# Reading an antibody interface with an IDEAL domain protein

The target is an IDEAL domain-containing protein from the Planococcaceae, and this sequence may represent just one domain of it. The site spans two helical stretches and the loop between them.

Target sequence: MLQYYTKRFEVIIRGKYPANRKKLMIANLMSEMETAFNMPMQSNPEWEQENEEIIALYRRISASRNL

The binder is an antibody Fv with a heavy chain (HC) and a light chain (LC), each numbered sequentially rather than by an antibody convention.

Starting design: VH: QVQLQESGPGLVKPSETLSLTCTVSGGGSISSNDAWGWIRQPPGKGLEWIGSIYYDGIAFYNPSLKSRVTISVDTSKNQFSLKMNSMTAADTAVYYCAREEDEDGDDSPTILFELFAYWGQGTLVTVSS VL: QSALTQPPSVSGAPGQRVAISCTGSSANIGRRRYVHWYQQLPRTAPKLLIYGNNQRPSGVPDRFSGSQSGTSASLVITGLQPEDEADYFCQSLDVRLSAPVFGTGTKVTVL

Structure prediction before any mutation:
Amino acid sequence: MLQYYTKRFEVIIRGKYPANRKKLMIANLMSEMETAFNMPMQSNPEWEQENEEIIALYRRISASRNL
Amino acid sequence: QVQLQESGPGLVKPSETLSLTCTVSGGGSISSNDAWGWIRQPPGKGLEWIGSIYYDGIAFYNPSLKSRVTISVDTSKNQFSLKMNSMTAADTAVYYCAREEDEDGDDSPTILFELFAYWGQGTLVTVSS
Amino acid sequence: QSALTQPPSVSGAPGQRVAISCTGSSANIGRRRYVHWYQQLPRTAPKLLIYGNNQRPSGVPDRFSGSQSGTSASLVITGLQPEDEADYFCQSLDVRLSAPVFGTGTKVTVL
């Protein structure tokens, strides 16, 4: 499942979309990850420690919204 | 106009491997933003996604089929292929190739990685002893 | 279970309105997950009819319309014509499967 979201993120970033459309696509991708991995709504260090790869990808995707 | 054409055998024996090729023509090309998919439809039944592949060869598969399916792409020929091992009578279906791509739409909240915009005509594959 | 639920059939006379429901779950139909619709004429491949819940591709008549509410979607055909006799499938992304999922299909019969 992580490779799927990694690939979707790559396609969004490489795509020739307007910046506002990219922001929306990133927001949707983050929402899909939240559902797919049952991500906690609030900070949960125990969950993050057990799911390091998931949270690392999620944070990388989230950070791309500021570019 | 983009056109897709499936090719391969119409008859496969049980336990053998199905091999299909999809050829893309008509102004279409394999792109890093598009995914290319295989979908099947048993006679008189619904549609089942088999898997999809991107230009760089990264493929994703239906979890129920993943153990016996391989999809590949040959960008120099504008082709992508399906191999499915260990065929059974339950695998008898029309097999379609399709192009996943963005639709033009200025107001769409953009969501289109799972949109099958163009379909081949389909090829019937019968699994029979 | 990975299918979206549709009625097996609906029917109407020429000129009438028919509606096709598509019922999913929070994993596939929702605010940020869109529904697409395909028309499959007899012995032909599916053709994209509606995308993004309610958008029509070029060449699709405006008598076809789509909507989404909650975990369900609807395709409406107004001014029903004989050539609309076909199978209709909804489709969405299922985020638990990381996969496209199709509806069970609805046969539209024109009386």

Nothing here is measured at the bench: all structures and effects on binding are computed. Each design is built on, and compared with, the best one so far, called the baseline.

## The HC loops and the first helix

Following the change of HC Phe113 to Tyr, in CDR3, the complex shows impaired predicted binding. Phe113 packs against target Arg8, Val11 and Ile12, whereas the Tyr variant cannot be placed with confidence. Tyr adds only a hydroxyl, which may be hard to accommodate against these nonpolar surfaces.

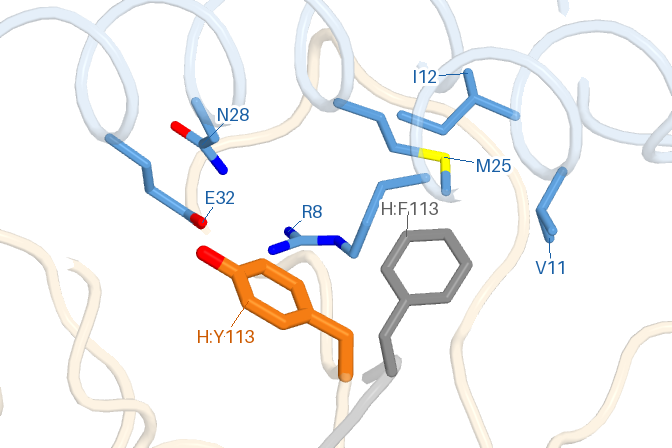
HC Phe113 to Tyr, overlaid on the baseline pose near target Arg8, Val11 and Ile12, with the old side chain gray, the new one orange and target residues blue. Dashes in these pictures mark polar contacts in a single prediction; some don't hold up in repeat predictions, and the text doesn't count them.

Changing HC Asn33 to Gln, in CDR1, weakens predicted binding. Asn33 only brushes target Val11, Arg14 and Gly15, yet lengthening it by one methylene leaves the pose uncertain. Such light contacts do not explain the loss.

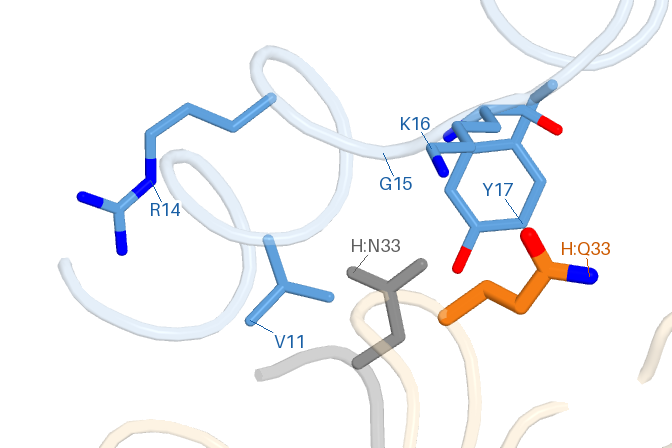
HC Asn33 to Gln, beside target Val11, Arg14, Gly15, Lys16 and Tyr17.

In the modelled complex, the HC Phe113 to Pro variant binds less favorably than the baseline. No reliable pose emerges. Pro lacks the reach to cover target Arg8, Val11 and Ile12 as Phe does, and it may also distort the CDR3 backbone.

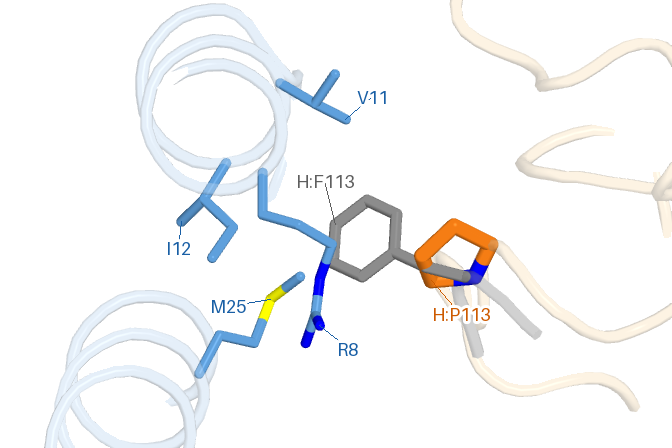
HC Phe113 to Pro, with target Arg8, Val11, Ile12 and Met25.

With HC Asp56 changed to Gln, in CDR2, the predicted interface is likely far better than the baseline's. Asp56 forms a salt bridge with target Lys7 but also sits near the like charge of target Glu10. Neutral Gln merely grazes target Arg14.

The new contacts form next door: HC Ile58 packs on target Glu10 and Val11, and the HC Ala59 backbone hydrogen-bonds to target Lys7. Meanwhile, HC Tyr54 leaves target Lys7, HC Phe60 leaves target Gln3, and HC Phe113 leaves target Val11. Removing the repulsion plausibly lets CDR2 settle differently on the helix, outweighing the lost salt bridge. This design becomes the baseline.

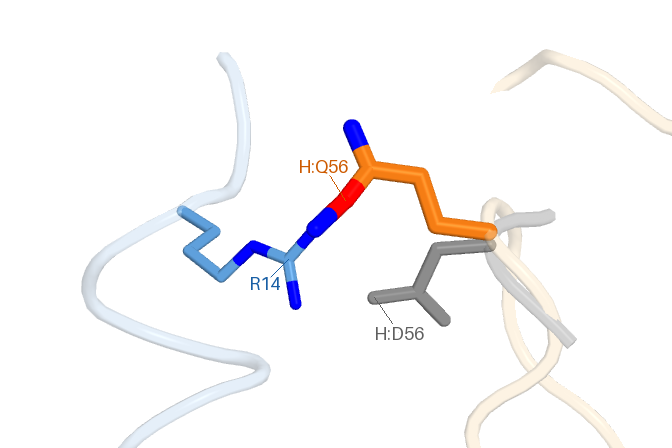
HC Asp56 to Gln near target Arg14, with the old binder overlaid on the new pose.

After changing HC Asn33 to Thr and LC Arg33 to Glu, both in CDR1 loops, the modelled interface is plausibly much less stable. In the current baseline, HC Asn33 hydrogen-bonds to the target Lys16 backbone and packs on target Lys16 and Tyr17, while LC Arg33 forms a salt bridge with target Glu32. The variant has no dependable pose. Reversing the charge could turn attraction into repulsion, but Thr may also miss the hydrogen bond, so the cause stays unresolved.

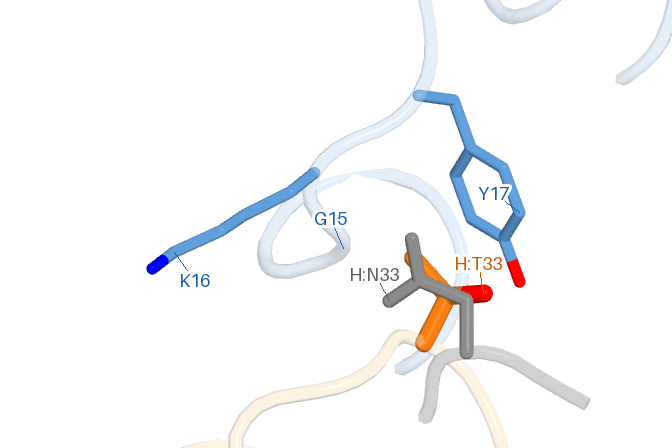
HC Asn33 to Thr, beside target Gly15, Lys16 and Tyr17.

## HC CDR3 and the surrounding loops

In silico, changing HC Glu114 to Phe should sharply lower affinity for the target. Glu114 hydrogen-bonds to target Tyr4 in the starting design but has no steady partner in this baseline. The variant's placement is uncertain, and no lost contact accounts for it. Perhaps the ring fits poorly within the loop.

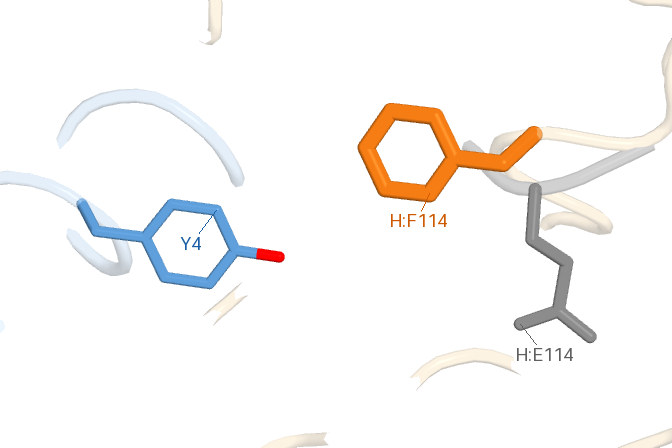
HC Glu114 to Phe, overlaid on the baseline pose near target Tyr4.

Following the changes of HC Glu114 to Phe and HC Leu115 to Gly together, the complex shows improved predicted binding. Phe114 now packs on target Arg8, while position 115 makes no steady target contact before or after. HC Phe113 gains packing on target Val11 and Ile12, and HC Asp106 on target Pro18. The salt bridge from HC Asp102 to target Arg21 is lost, as is a backbone hydrogen bond from LC Val95 to target Tyr5.

Compare this with Phe114 alone: Gly115 makes the difference, perhaps by giving the ring room or the backbone flexibility. Gly115 is not tested by itself, and both changes enter the baseline.

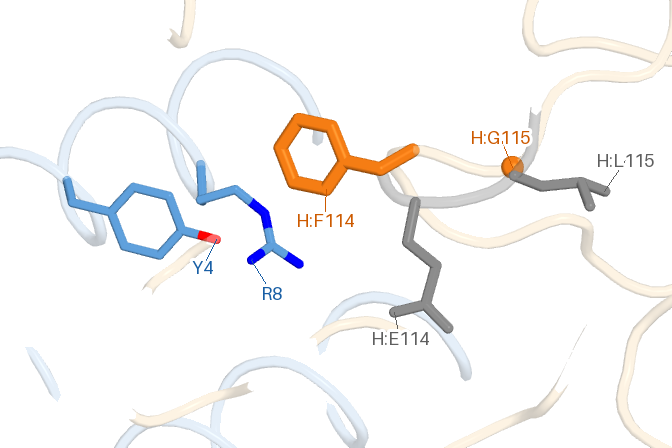
HC Glu114 to Phe and HC Leu115 to Gly, with target Tyr4 and Arg8.

Changing HC Asp106 to Ser and LC Arg31 to Leu, in CDR1, weakens predicted binding. Asp106 packs on target Pro18, whereas Ser just skims target Leu24. LC Arg31 grazes target Ser31, and Leu instead packs on target Thr35. The HC Asp102 salt bridge and LC Val95 hydrogen bond return, but LC Arg32 loses its packing on target Ala27, Asn28 and Ser31. With gains and losses mixed, the contacts single out neither change.

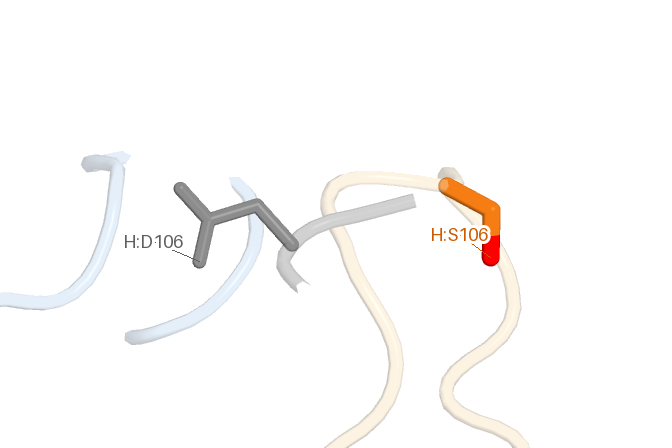
HC Asp106 to Ser, with the old binder overlaid on the new pose and no target residue close enough to draw.

In the modelled complex, the variant with HC Tyr55 to Lys and HC Phe113 to Asp binds far less favorably than the baseline. It finds no convincing pose. Tyr55, in CDR2, hydrogen-bonds to the target Arg14 backbone, and Phe113 covers target Arg8, Val11, Ile12 and Met25. Burying a carboxylate there is probably costly, consistent with the other Phe113 replacements, although Lys55 may contribute too.

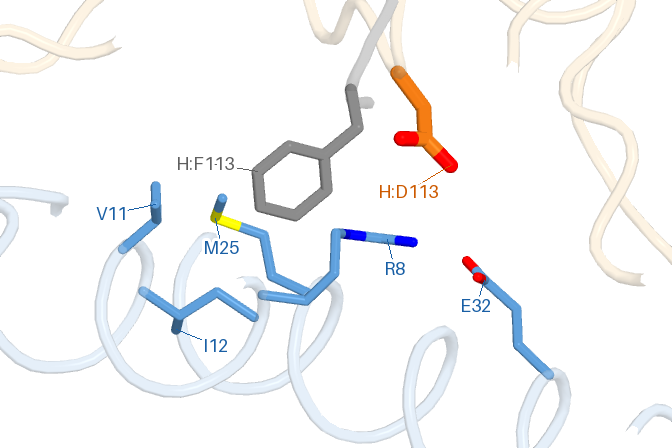
HC Phe113 to Asp, overlaid on the baseline pose near target Arg8, Val11, Ile12 and Met25.

## LC CDR1 and HC CDR2

With LC Arg32 changed to Gly, the predicted interface is likely about as good as the baseline's. Arg32 lies against target Ala27, Asn28 and Ser31, while Gly keeps only a faint touch on Asn28. HC Asp106 leaves target Pro18, and the LC Val95 backbone regains target Tyr5. The long Arg side chain apparently adds little despite its visible packing. The baseline is kept.

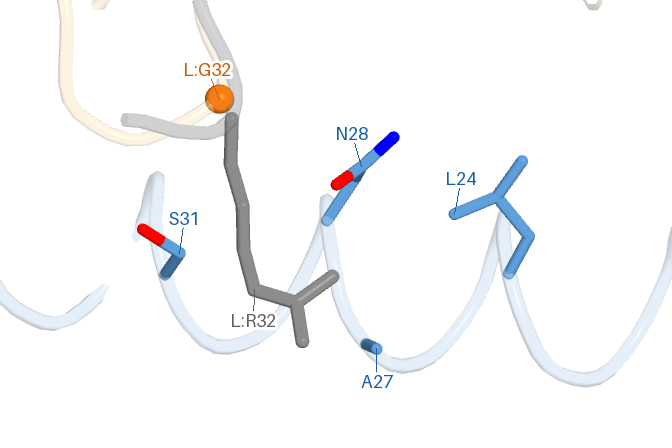
LC Arg32 to Gly, beside target Leu24, Ala27, Asn28 and Ser31.

After changing HC Phe60 to Thr, the modelled interface is plausibly much less stable. Phe60 lies across target Tyr4, Lys7, Arg8 and Val11, and the Thr variant has no well-defined position. Lys and Arg offer nonpolar stems as well as charged tips, and small, polar Thr probably cannot cover this surface as a ring does.

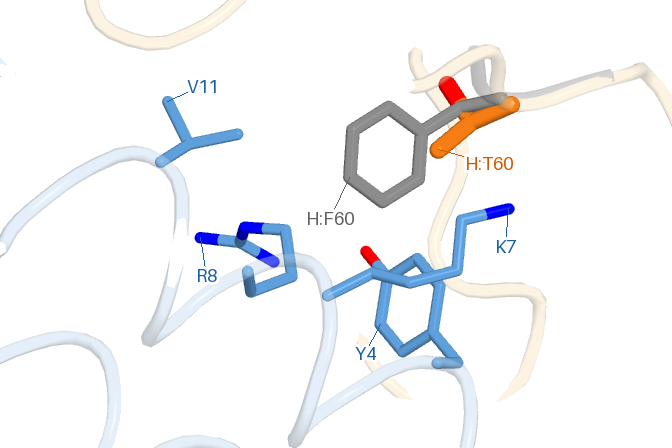
HC Phe60 to Thr, overlaid on the baseline pose near target Tyr4, Lys7, Arg8 and Val11.

In silico, changing HC Tyr54 to Arg should greatly lower affinity. Tyr54 packs on target Val11, and with Arg the pose becomes unreliable. A flexible cation seems a poor substitute for a ring here, especially against a helix already carrying target Lys7, Arg8 and Arg14.

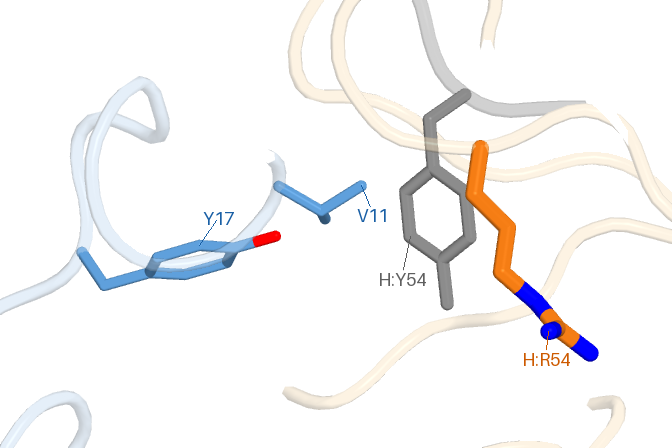
HC Tyr54 to Arg, overlaid on the baseline pose near target Val11 and Tyr17.

Following the changes of LC Arg32 to Asn and LC Ser98 to Lys, in CDR3, the complex shows essentially unchanged predicted binding. Asn32 gives up target Ala27 but packs on target Ser31 and makes a backbone hydrogen bond to target Asn28. Lys98 keeps Ser's contact with target Tyr4 and adds target Tyr5, while HC Asp106 again leaves target Pro18. Both LC positions appear to have some latitude, and neither change is kept.

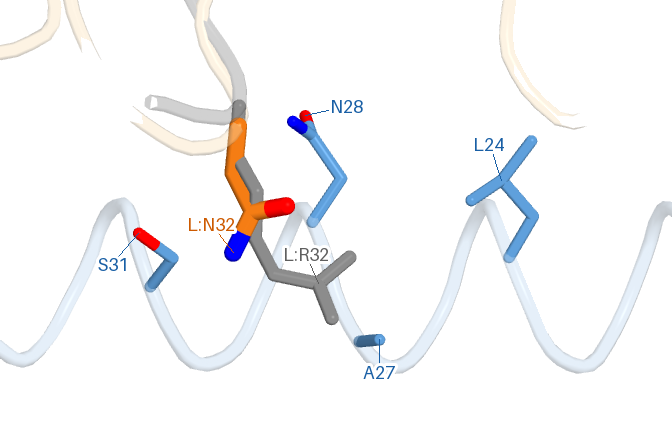
LC Arg32 to Asn, beside target Leu24, Ala27, Asn28 and Ser31.

Changing LC Tyr34 to Arg, in CDR1, greatly weakens predicted binding. Tyr34 only brushes target Asn28, and Arg has no steady target contact. The pose shifts, separating HC Asp106 from target Pro18 and LC Arg32 from target Asn28. Those losses seem too minor to explain the result, so Tyr34 may instead help hold the binding loops in shape.

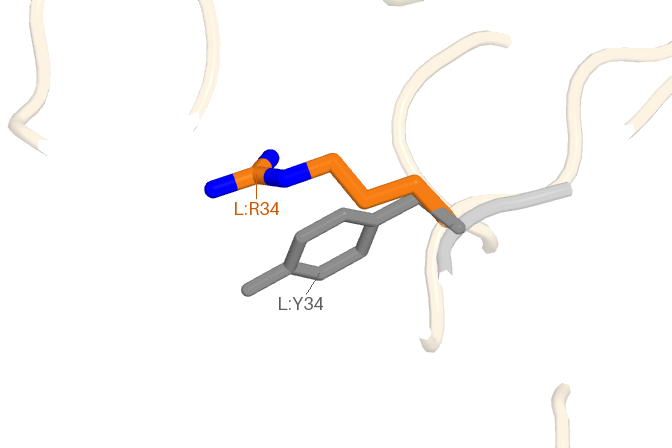
LC Tyr34 to Arg, with the old binder overlaid on the new pose and no target residue within drawing range.

## The CDR3 loops and the second helix

In the modelled complex, the HC Thr110 to Val variant binds about as favorably as the baseline. Thr110, in CDR3, grazes target Arg21. Val has no lasting contact, and the LC Val95 backbone again bonds to target Tyr5. The two side chains are similar in shape, so the hydroxyl seems dispensable. The baseline stands.

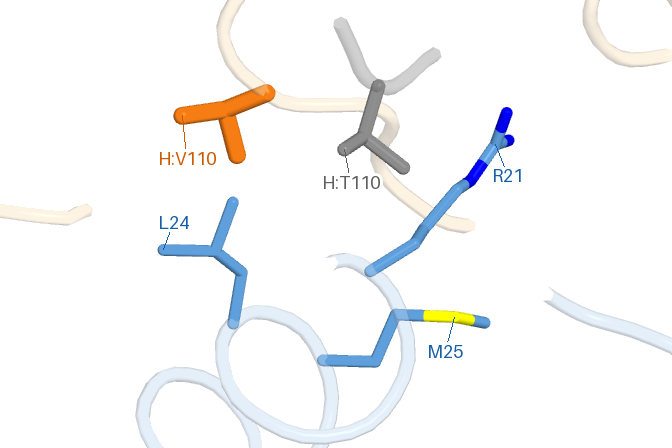
HC Thr110 to Val, near target Arg21, Leu24 and Met25.

With HC Leu112 changed to Asp and LC Arg33 to Asn, the predicted interface is likely far worse than the baseline's. Leu112 packs on target Asn28, and Arg33 now hydrogen-bonds to target Thr35 and to both the side chain and backbone of target Ser31. The variant cannot be positioned reliably. Asp brings charge to a packing position and Asn lacks Arg's reach, so either could be responsible.

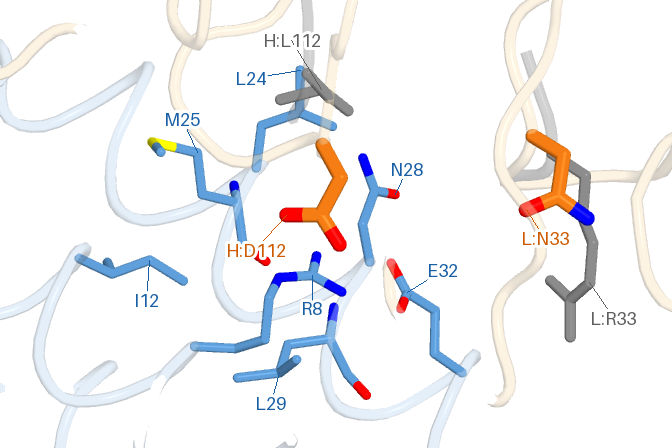
HC Leu112 to Asp and LC Arg33 to Asn, overlaid on the baseline pose near target Leu24, Met25, Asn28 and Glu32.

After changing LC Arg33 to Val and LC Ser98 to Asp, the modelled interface is plausibly much less stable. No trustworthy pose results. Val cannot make Arg's side-chain hydrogen bonds to target Ser31 and Thr35, and Asp puts a charge where Ser rests on target Tyr4. Every design replacing LC Arg33 fares much worse, but each carries a second change, so its importance remains an inference.

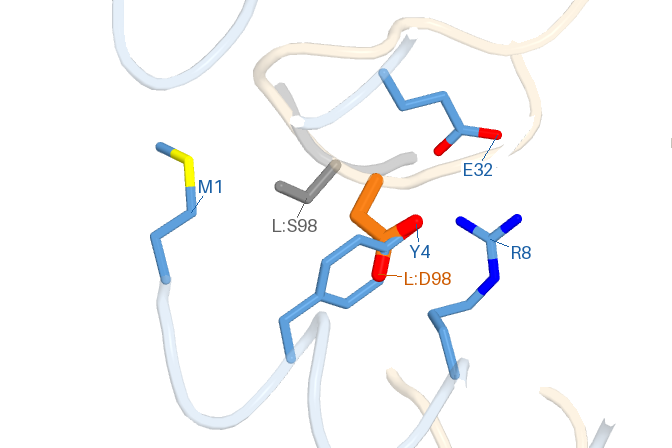
LC Ser98 to Asp, overlaid on the baseline pose near target Met1, Tyr4, Arg8 and Glu32.

## The whole interface

The best design carries HC Asp56 to Gln, HC Glu114 to Phe and HC Leu115 to Gly. It is predicted to bind far better than the start, with moderate confidence in the modelled interface.

Final design: VH: QVQLQESGPGLVKPSETLSLTCTVSGGGSISSNDAWGWIRQPPGKGLEWIGSIYYQGIAFYNPSLKSRVTISVDTSKNQFSLKMNSMTAADTAVYYCAREEDEDGDDSPTILFFGFAYWGQGTLVTVSS VL: QSALTQPPSVSGAPGQRVAISCTGSSANIGRRRYVHWYQQLPRTAPKLLIYGNNQRPSGVPDRFSGSQSGTSASLVITGLQPEDEADYFCQSLDVRLSAPVFGTGTKVTVL

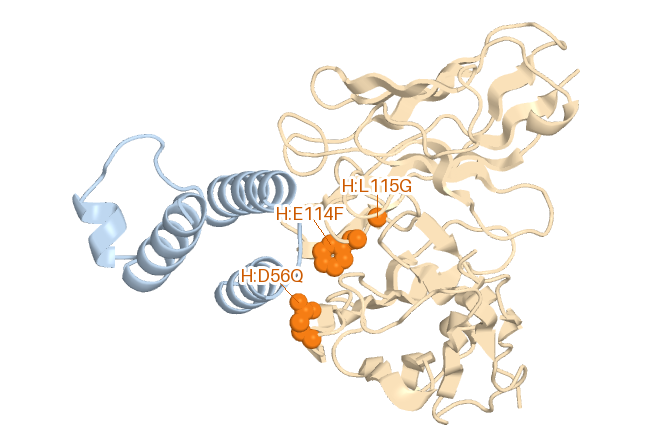
The final complex, with the target pale blue, the binder pale orange and the side chains that differ from the start as orange spheres.

The predictions favor aromatic coverage of the target's first helix around Tyr4, Lys7, Arg8, Val11 and Ile12, supplied by HC Tyr54, Phe60 and Phe113. HC Phe114 extends that coverage, but helps only when paired with HC Gly115. At HC 56, neutral Gln is preferred to an acid near target Glu10. In the final model it hydrogen-bonds to the target Val11 backbone and packs on target Arg14.

Along the target's loop, the predictions favor keeping the short amide of HC Asn33. On the second helix, they favor LC Tyr34 and, more tentatively, nonpolar HC Leu112 and a long hydrogen-bond donor at LC 33 for target Ser31 and Thr35. LC 32 and HC 110 appear more forgiving. The changes to avoid are those that shrink the aromatic contacts, add polarity or charge to them, or install a bulky ring without allowing for its neighbors.